# Building a nanobody face against a DUF1285 domain protein

A helix tyrosine is the landmark of this site: the nanobody's first two binding loops meet around it. The target is a DUF1285 domain-containing protein from Gammaproteobacteria. Its structures here, and every binding effect described, come from computation and not from the bench, so whether any design really binds is unknown.

Target sequence: MTDKLDTLAGALPAGKGKAEADWNPPLSGHLDMCIGRDGNWFYQGEPMVREVLVKLFAGILRLEQGCYYLVTPVEKYSITVDGLPFVSRQLEVRDPGPHQQVVVTSNVGDVVVLGSEHPLCFRPAGNAEAVPCIHVRDGLYMLLQRSHFYQLAEMALEQSGDSDSIPGILSCGMLFALHV

Starting nanobody, the first template: QVQLVESGGGSVQAGGSLRLSCAASGQTPYFLAMGWFRQAPGKEREGVAALSVFSPRTYYADSVKGRFTVSLDNAKNTVYLQMNSLKPEDTALYYCAALSGLTRRFLNPETYAYWGQGTQVTVSA

Predicted complex (target, then binder):
Amino acid sequence: MTDKLDTLAGALPAGKGKAEADWNPPLSGHLDMCIGRDGNWFYQGEPMVREVLVKLFAGILRLEQGCYYLVTPVEKYSITVDGLPFVSRQLEVRDPGPHQQVVVTSNVGDVVVLGSEHPLCFRPAGNAEAVPCIHVRDGLYMLLQRSHFYQLAEMALEQSGDSDSIPGILSCGMLFALHV
Amino acid sequence: QVQLVESGGGSVQAGGSLRLSCAASGQTPYFLAMGWFRQAPGKEREGVAALSVFSPRTYYADSVKGRFTVSLDNAKNTVYLQMNSLKPEDTALYYCAALSGLTRRFLNPETYAYWGQGTQVTVSA
Repeated sequence: MTDKLDTLAGALPAGKGKAEADWNPPLSGHLDMCIGRDGNWFYQGEPMVREVLVKLFAGILRLEQGCYYLVTPVEKYSITVDGLPFVSRQLEVRDPGPHQQVVVTSNVGDVVVLGSEHPLCFRPAGNAEAVPCIHVRDGLYMLLQRSHFYQLAEMALEQSGDSDSIPGILSCGMLFALHV
Repeated sequence: QVQLVESGGGSVQAGGSLRLSCAASGQTPYFLAMGWFRQAPGKEREGVAALSVFSPRTYYADSVKGRFTVSLDNAKNTVYLQMNSLKPEDTALYYCAALSGLTRRFLNPETYAYWGQGTQVTVSA
């Protein structure tokens, strides 16, 4: 049925892909929606296959006091997130060298540059050991998938030369450690 | 919890071969290095062979170069040590170890955070 998800999507202003901080409706309930550890979305246990809809809902995701919500101008629903809500899909290094930028794209289309606004850190993901992740917005993080983390580790090792300092990855003039 | 479990140890005559295996299980972090270390009675633990998980780099102690080969099977989360042309001085308790931090000192046991229980290798003259 198209009812609940299509109604929720229809309540969003056209052309807006991100939640606005001033949307603060009362809690409307809980959706049986889950974001899995691999970044796949499920509604009522079924995979959400409409990518445009997934990206739209990712844009209205908000974290408040340890709980995840989908928020529109008029409704707010809690959802389940198993680990982190986003996963890295593409990693690109621009202008290699002292002014380089590490650019990461999430599975839902967020594009961030590793730096002071989007730091790399290590966070618990469920009961697992801490995982490398990048801050996207408002306390929402993307998991840096294994291949992207290894790409950064190789670059960091090459950049450190013969130094005894702990190797790290440079982006936007900041050095980020690749260690918990 | 992360577990490293060694197998393949045993007794062999000098000149023989053994293959050690180490399987990682549990919710493992993104390991950046895995390696083999050994400790003979009365001696300090020393690096034997190690590899970078993210590149084709391998590292060997001088005493084992040309005789030992370290390799990784990512699909099975298993690191191997093929030991050929064994000598009595290779007799030791062999440990598997892993590291989730970036290092340049792949054979230094002090940099490794995850350790197995060890498997005994005994080489008789």

Numbering runs sequentially along each chain, not by an antibody scheme. The landmark is the target's Tyr150. Beside it lie the target's Phe149 and Arg146, then Ala153, Glu154 and Leu157 further along the helical surface. The binder's CDR1 and CDR2 cover this surface, while CDR3 reaches toward target loops around Ser160 and Leu178.

## Tyr30 and the flanks of CDR3

The first variant carries p.Tyr30Gly in CDR1. It is predicted to diminish binding, so the template stays. In the template, binder Tyr30 lies against the target's Pro132, Gln145, Arg146 and Phe149, and its side chain hydrogen-bonds to the backbone of Leu144 and Arg146. Glycine keeps only slight contact with Arg146 and Phe149, and the neighboring backbone hydrogen bond from binder Phe31 to Tyr150 also disappears. The likely cause is the loss of a large aromatic side chain that also offers a polar group.

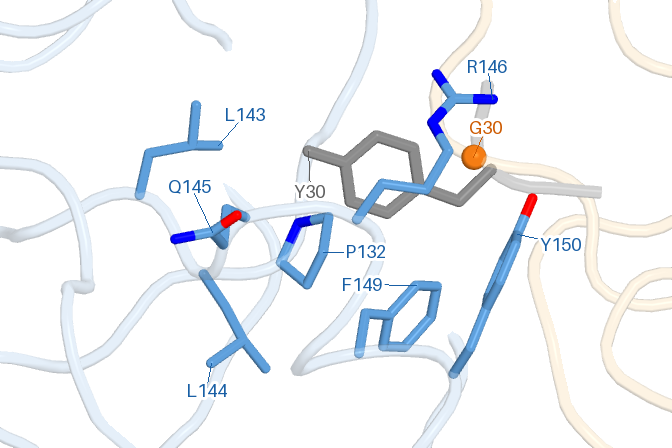
Close-up of p.Tyr30Gly, with the old side chain in gray, the new one in orange and target residues including Pro132, Leu144, Arg146 and Phe149 in blue. In every panel, a dashed line is a polar contact in that particular model; the discussion ignores those that don't recur across predictions.

In CDR3, the next variant has p.Gly101Ser. Predicted binding is essentially unchanged, and the template is kept. Binder Gly101 makes only light contact with the target's Leu178 and His179; serine still grazes His179. The substitution is small and adds no firm contact, which probably explains the flat result.

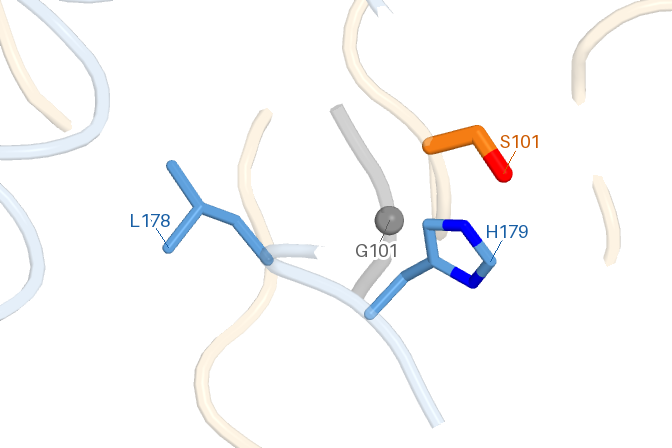
Close-up of p.Gly101Ser beside the target's Leu178 and His179.

At the far end of CDR3, p.Tyr114His is tested alone. The modelled interaction is no stronger or weaker, and the template remains in place. Both side chains touch the target's Glu129 only lightly. Elsewhere, binder Arg105 gains a salt bridge with the target's Asp164, yet this brings no predicted gain.

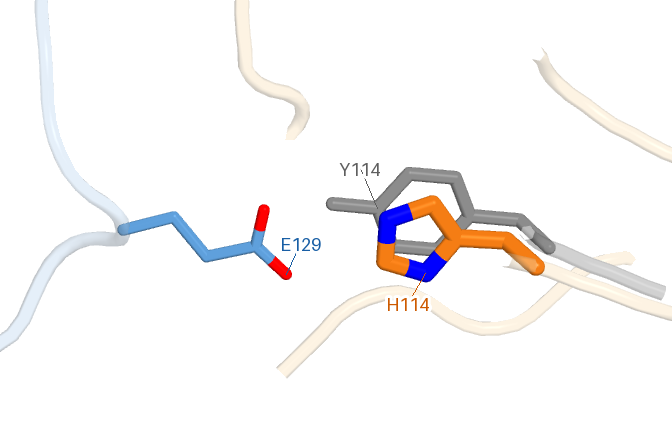
Close-up of p.Tyr114His near the target's Glu129.

## The hydrophobic patch beside Tyr150

Three substitutions come together here: p.Tyr30Arg and p.Leu32Phe in CDR1, and p.Phe54Ile in CDR2. The predicted loss is large, and none is carried forward. Arg30 still lies against Pro132, Arg146 and Phe149 of the target, but without tyrosine's hydrogen bonds and with its positive charge close to that of Arg146, a plausible source of repulsion. Phe32 extends its contacts to Ala153 and Leu178, whereas Ile54 gives up Tyr150. The shares of the three cannot be separated.

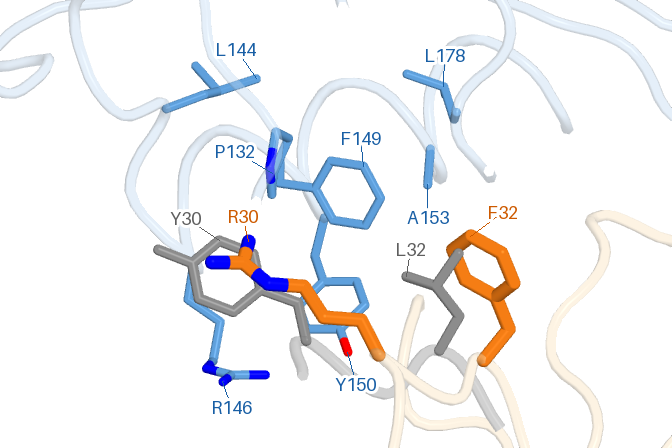
Close-up of p.Tyr30Arg and p.Leu32Phe, with the target's Arg146, Phe149, Tyr150 and Ala153 among the residues drawn.

Another triple joins p.Phe31Tyr in CDR1 to p.Gly101Ile and p.Tyr114Ser in CDR3. Binding is predicted to hold level, so the template does not change. Residue 31 keeps its backbone hydrogen bond to the target's Tyr150. Ile101 now rests on the target's Ile166 and His179, while Ser114 has no lasting contact. Binder Tyr30 also shifts, gaining Val131 but losing Gln145 and its hydrogen bond to the Arg146 backbone. Gains and losses may offset one another, though the group cannot show this.

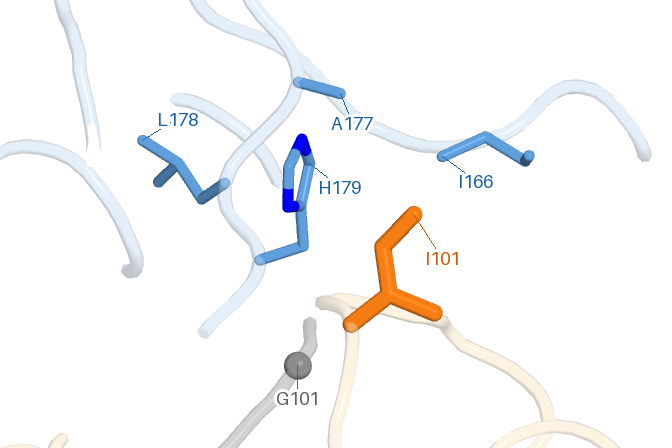
Close-up of p.Gly101Ile near the target's Ile166, Ala177, Leu178 and His179.

With p.Phe54Tyr in CDR2 and p.Ser100Asp and p.Leu102Ala in CDR3, predicted binding falls sharply; the template stands. Tyr54 keeps Tyr150, Glu154 and Leu157 of the target but loses Ala153. Asp100 reaches Val180. Template Leu102 fills a greasy patch formed by the target's Ala153, Leu157, Pro167 and Leu178, while Ala102 meets only Leu157 and Ile166. That smaller hydrophobic side chain may contribute to the loss, but no single substitution can be blamed.

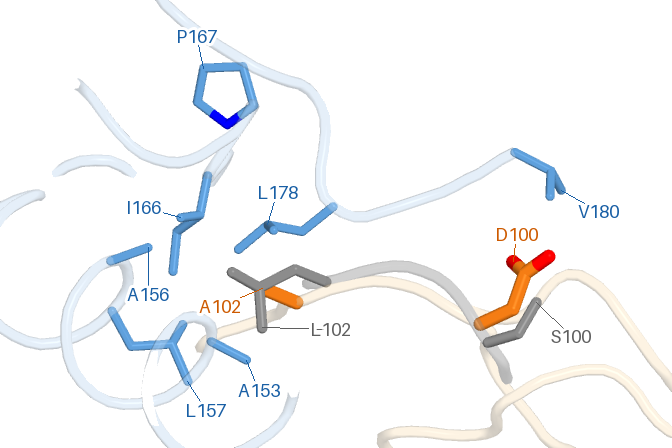
Close-up of p.Leu102Ala and p.Ser100Asp, with the target's Ala153, Leu157, Pro167, Leu178 and Val180 among the residues drawn.

The same patch is tested from the other direction by p.Leu102Phe, together with p.Tyr30Lys and p.Tyr114Leu. This variant is predicted to weaken binding greatly, and the template is retained. The model does not place it reliably on the target, so its new contacts cannot be read. What is at stake is clearer: Tyr30's contacts around Arg146 and Leu102's hydrophobic ones. Lysine also brings a positive charge to a position facing Arg146, a possible handicap, but the three effects remain entangled.

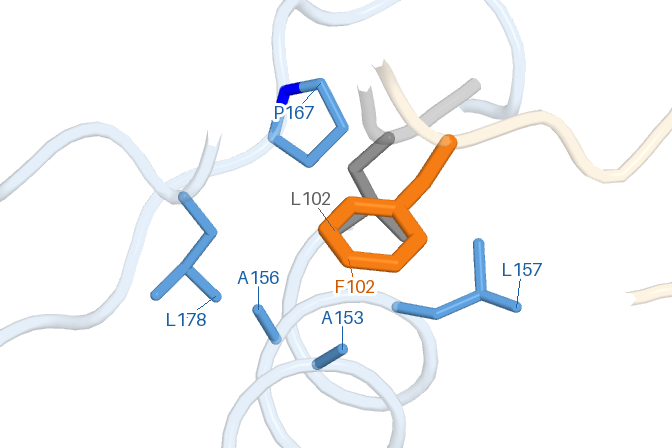
Close-up of p.Leu102Phe, with the target's Ala153, Ala156, Leu157, Pro167 and Leu178 drawn.

## Arg104 and the target's Ser160 loop

Further along CDR3 comes p.Arg104Tyr, a single substitution. The modelled interaction gets weaker, and Arg104 stays in the template. Tyrosine keeps the side-chain hydrogen bonds to the backbone of the target's Leu157 and Gly161, and adds contact with Gly161 and Asp162. It loses the hydrogen bond to the Ser160 side chain. That lost polar contact, along with arginine's positive charge, probably outweighs the added aromatic surface.

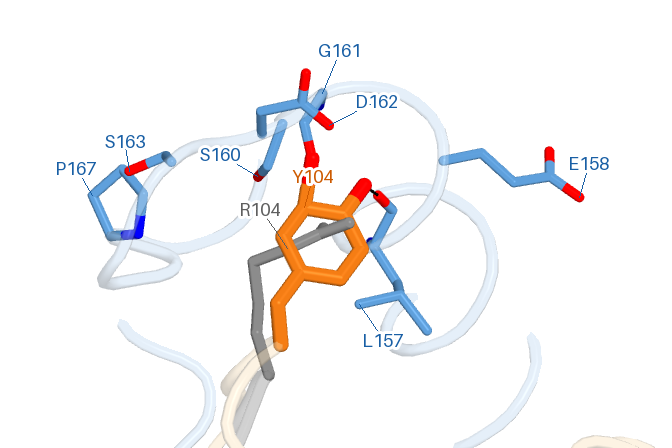
Close-up of p.Arg104Tyr, with the target's Leu157, Ser160, Gly161 and Asp162 among the residues drawn.

Back at position 101, the variant is p.Gly101Ala. There is no meaningful predicted change, so glycine remains. Ala101 sits more firmly against the target's His179, and the surrounding model gains a salt bridge between binder Arg105 and the target's Asp164. A methyl group is a modest addition, which fits a neutral outcome; the contacts do not explain why the extra salt bridge brings no benefit.

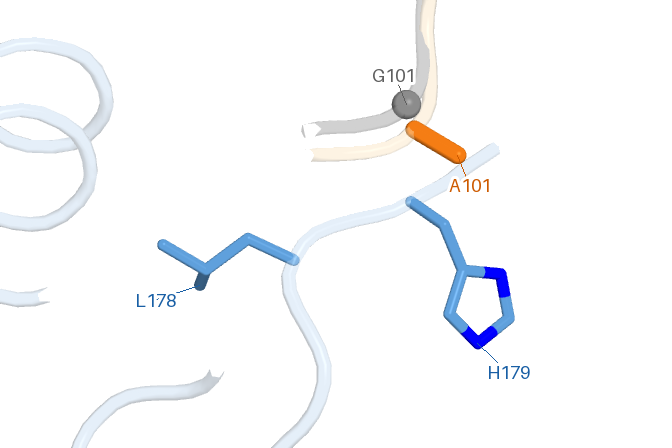
Close-up of p.Gly101Ala beside the target's Leu178 and His179.

## The Glu129–Arg146 edge

This variant combines p.Pro29Ile in CDR1, p.Val53Tyr in CDR2 and p.Thr103Arg in CDR3. It is predicted to bind about as well as the template, which is kept. Ile29 still leans on the target's Glu129, and Tyr53 still covers Tyr150. Arg103 exchanges a light touch on Leu157 for contact with His179. The two hydrophobic contacts survive the change of side chain, in keeping with the level result, although opposing effects could be hidden within the group.

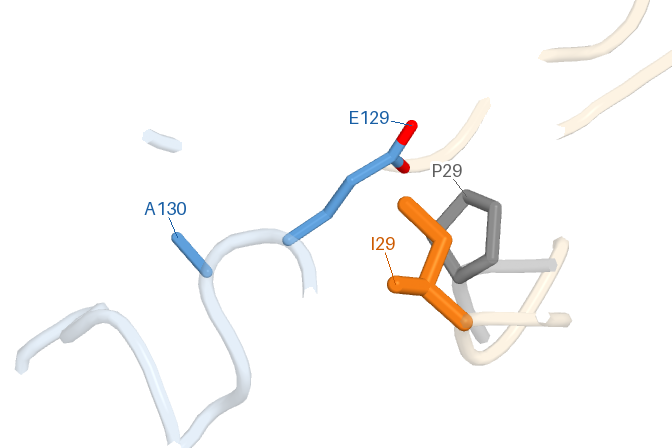
Close-up of p.Pro29Ile near the target's Glu129 and Ala130.

Next, p.Tyr30Arg is tried by itself. A plain predicted loss follows, and Tyr30 stays. Arg30 touches the target's Arg146 and Phe149 but loses Pro132, Gln145 and the tyrosine's hydrogen bonds. Like charges at Arg30 and Arg146 again offer a reasonable explanation. The backbone hydrogen bond from binder Phe31 to Tyr150 is lost too. The earlier triple containing this arginine fares worse still, which suggests that its partners add to the damage.

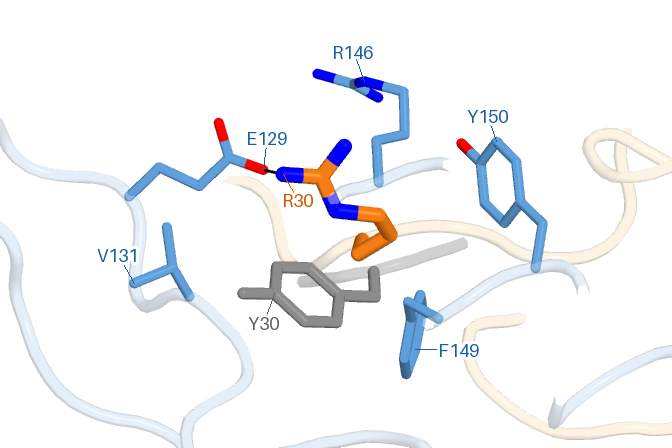
Close-up of p.Tyr30Arg with the old binder laid onto the new pose, showing the target's Val131, Arg146, Phe149 and Tyr150 among others.

One position earlier in CDR1, the substitution is p.Pro29Glu. It is predicted to boost binding, and Glu29 becomes part of the new template. Pro29 rests on the target's Glu129; Glu29 leaves that acidic residue and forms a backbone hydrogen bond to Arg146. Its negative charge near a positive residue probably helps. The contacts are not all gains, since Tyr30 loses Gln145 and its hydrogen bond to the Arg146 backbone while picking up Val131.

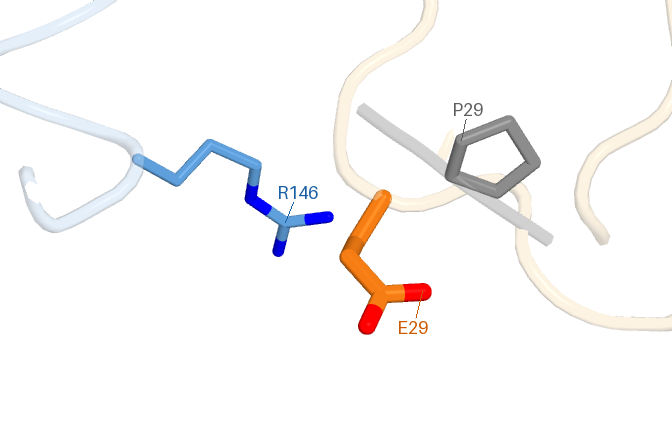
Close-up of p.Pro29Glu with the old binder laid onto the new pose, near the target's Arg146.

## The CDR2 rim and the start of CDR3

On the Glu29 template, p.Ser55Lys in CDR2 joins p.Ser100Arg and p.Gly101Ser in CDR3. The predicted interaction strengthens again, and all three enter the template. Ser55 only brushes the target's Glu154, whereas Lys55 forms salt bridges with Glu154 and Glu158. Arg100 hydrogen-bonds to the backbone of Ala130 and rests on Val180. Ser101 contacts His179 and hydrogen-bonds to the Val180 backbone. Opposite charges at Lys55 offer a likely reason for some of the gain, but its share is not isolated. Ser101 alone is neutral on the first template, which does not settle its role here.

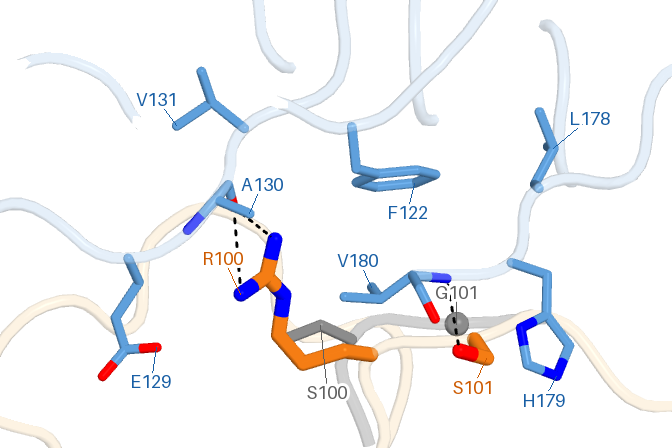
Close-up of p.Ser100Arg and p.Gly101Ser, with the target's Ala130, His179 and Val180 among the residues drawn.

The following variant alters CDR3 with p.Ser101Arg, p.Thr103Ser and p.Arg105Thr. Binding is predicted to decline, leaving the template as it was. Arg101 still meets His179 but loses serine's hydrogen bond to the target's Val180 backbone. Residue 103 makes only faint contact either way. Thr105 cannot replace the salt bridge between Arg105 and the target's Asp164, because it carries no charge. That is a plausible part of the loss, though Arg101 may matter as well.

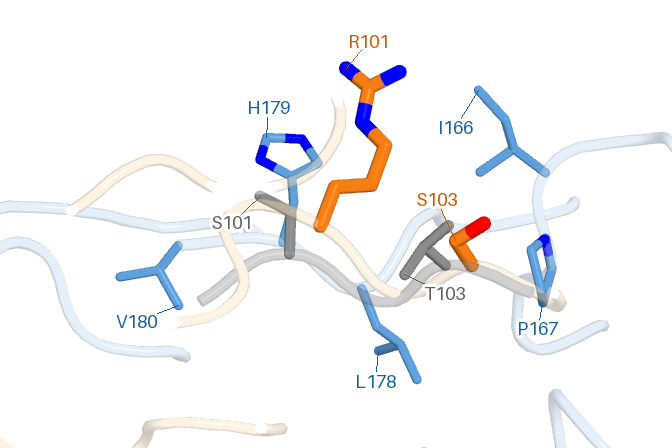
Close-up of p.Ser101Arg and p.Thr103Ser, with the target's Pro167, Leu178, His179 and Val180 among the residues drawn.

## CDR1, CDR2 and CDR3 around the helix

Here p.Tyr30Lys and p.Leu32Gly in CDR1 accompany p.Phe54Tyr in CDR2. The predicted loss is severe, and the template is unchanged. No dependable placement emerges, so only the template's contacts can guide the reading. Leu32 covers the target's Phe149 and Tyr150, and Phe54 spans Tyr150, Ala153, Glu154 and Leu157. Glycine has no side chain with which to replace leucine's hydrophobic cover, a likely weakness, but the individual contributions are unknown.

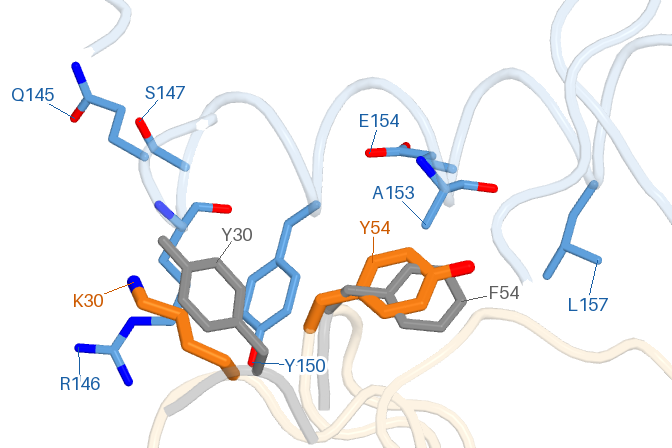
Close-up of p.Tyr30Lys and p.Phe54Tyr laid onto the earlier design's pose, with the target's Arg146, Tyr150, Glu154 and Leu157 among the residues drawn.

A single CDR1 substitution follows, p.Phe31Leu. Predicted binding does not move appreciably, and Phe31 is retained. Leu31 preserves the backbone hydrogen bond to the target's Tyr150. Because the backbone makes this contact, the identity of the side chain probably matters little.

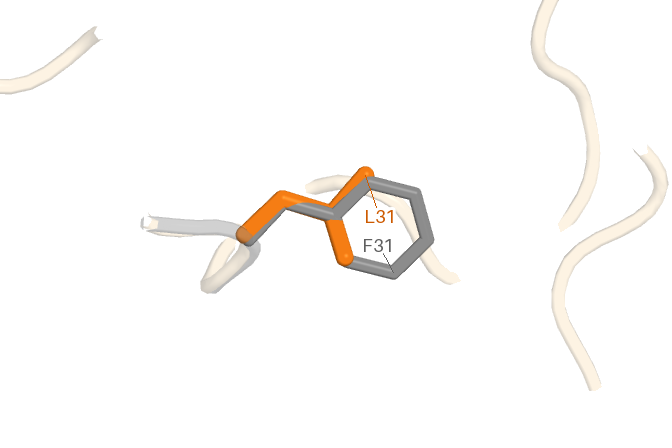
Close-up of p.Phe31Leu, where no target residue is near enough to be drawn.

The group p.Phe54Met, p.Leu102Trp and p.Arg105Val spans CDR2 and CDR3. The model expects far weaker binding, and the template persists. Again the complex is not placed dependably. Template Leu102 touches Ala153, Leu157, Pro167 and Leu178 and shares a backbone-to-backbone hydrogen bond with Leu178. Tryptophan is much bulkier and may fit poorly there; valine, being uncharged, cannot maintain Arg105's salt bridge with Asp164. Which change does most harm is unresolved.

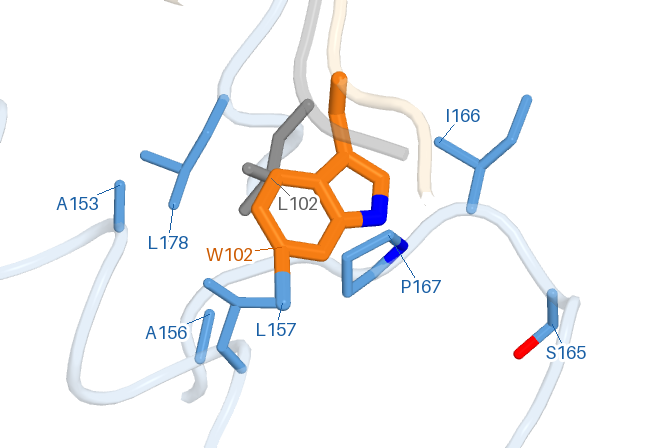
Close-up of p.Leu102Trp, with the target's Ala153, Leu157, Pro167 and Leu178 among the residues drawn.

Finally, p.Arg100Leu, p.Phe106Leu and p.Tyr114Ser come together in CDR3. Binding is predicted to drop steeply, and none of them is adopted. Leu100 loses Arg100's hydrogen bond to the Ala130 backbone and its contact with Val180. Leu106 no longer reaches Leu157, and Ser114 loses both the hydrogen bond and the packing that Tyr114 makes with Glu129 in this template. The shared loss of polar and aromatic contacts is a reasonable explanation, without a ranking among the three.

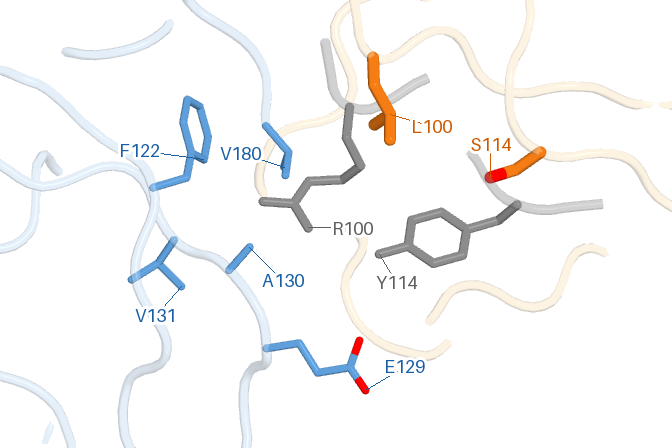
Close-up of p.Arg100Leu and p.Tyr114Ser, with the target's Glu129, Ala130 and Val180 among the residues drawn.

## The resulting interface

The overall best is the template carrying p.Pro29Glu, p.Ser55Lys, p.Ser100Arg and p.Gly101Ser. Its predicted binding is far stronger than that of the starting nanobody.

Best design: QVQLVESGGGSVQAGGSLRLSCAASGQTEYFLAMGWFRQAPGKEREGVAALSVFKPRTYYADSVKGRFTVSLDNAKNTVYLQMNSLKPEDTALYYCAALRSLTRRFLNPETYAYWGQGTQVTVSA

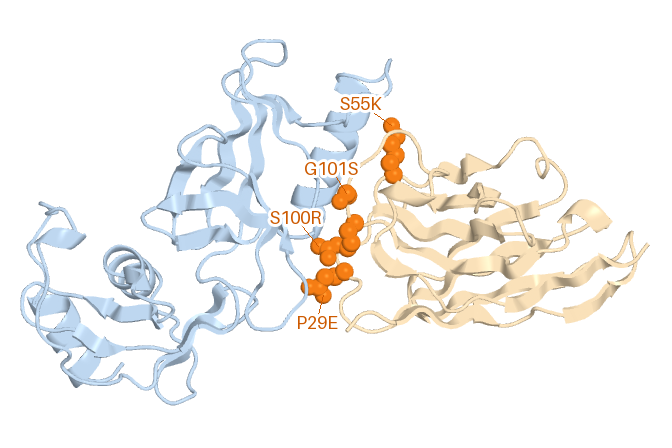
The whole final complex, with the target in pale blue, the binder in pale orange and the side chains that differ from the start shown as orange spheres.

## What this target wants from a binder

The predictions favor an aromatic, hydrogen-bonding tyrosine at binder position 30, against the target's Arg146 and Phe149. Glycine and arginine each weaken the model alone, and lysine appears only in groups that fail badly. One step away, Glu29 is the clearest single gain, so negative charge looks welcome near Arg146 and positive charge does not.

Around the target's Tyr150 and Leu157, the best design keeps hydrophobic Leu32, Phe54 and Leu102. Every tested replacement at these positions belongs to a group with a large predicted loss, so caution is sensible, though none is proven culpable. At 102, smaller and larger side chains both appear in such groups. Position 31 is more forgiving, since its backbone makes the contact.

At the rim, Lys55 suits the target's Glu154 and Glu158, and Arg100 suits the Ala130 backbone, but their gain is shared with Ser101. Small residues are tolerated at 101; arginine there appears in a weaker group. Arg104 is favored over tyrosine near Ser160, and Arg105 is worth keeping opposite Asp164, although its replacements were never tested alone. Tyr114 is less clear: histidine is neutral alone, and serine is neutral in one group but part of a steep loss in another.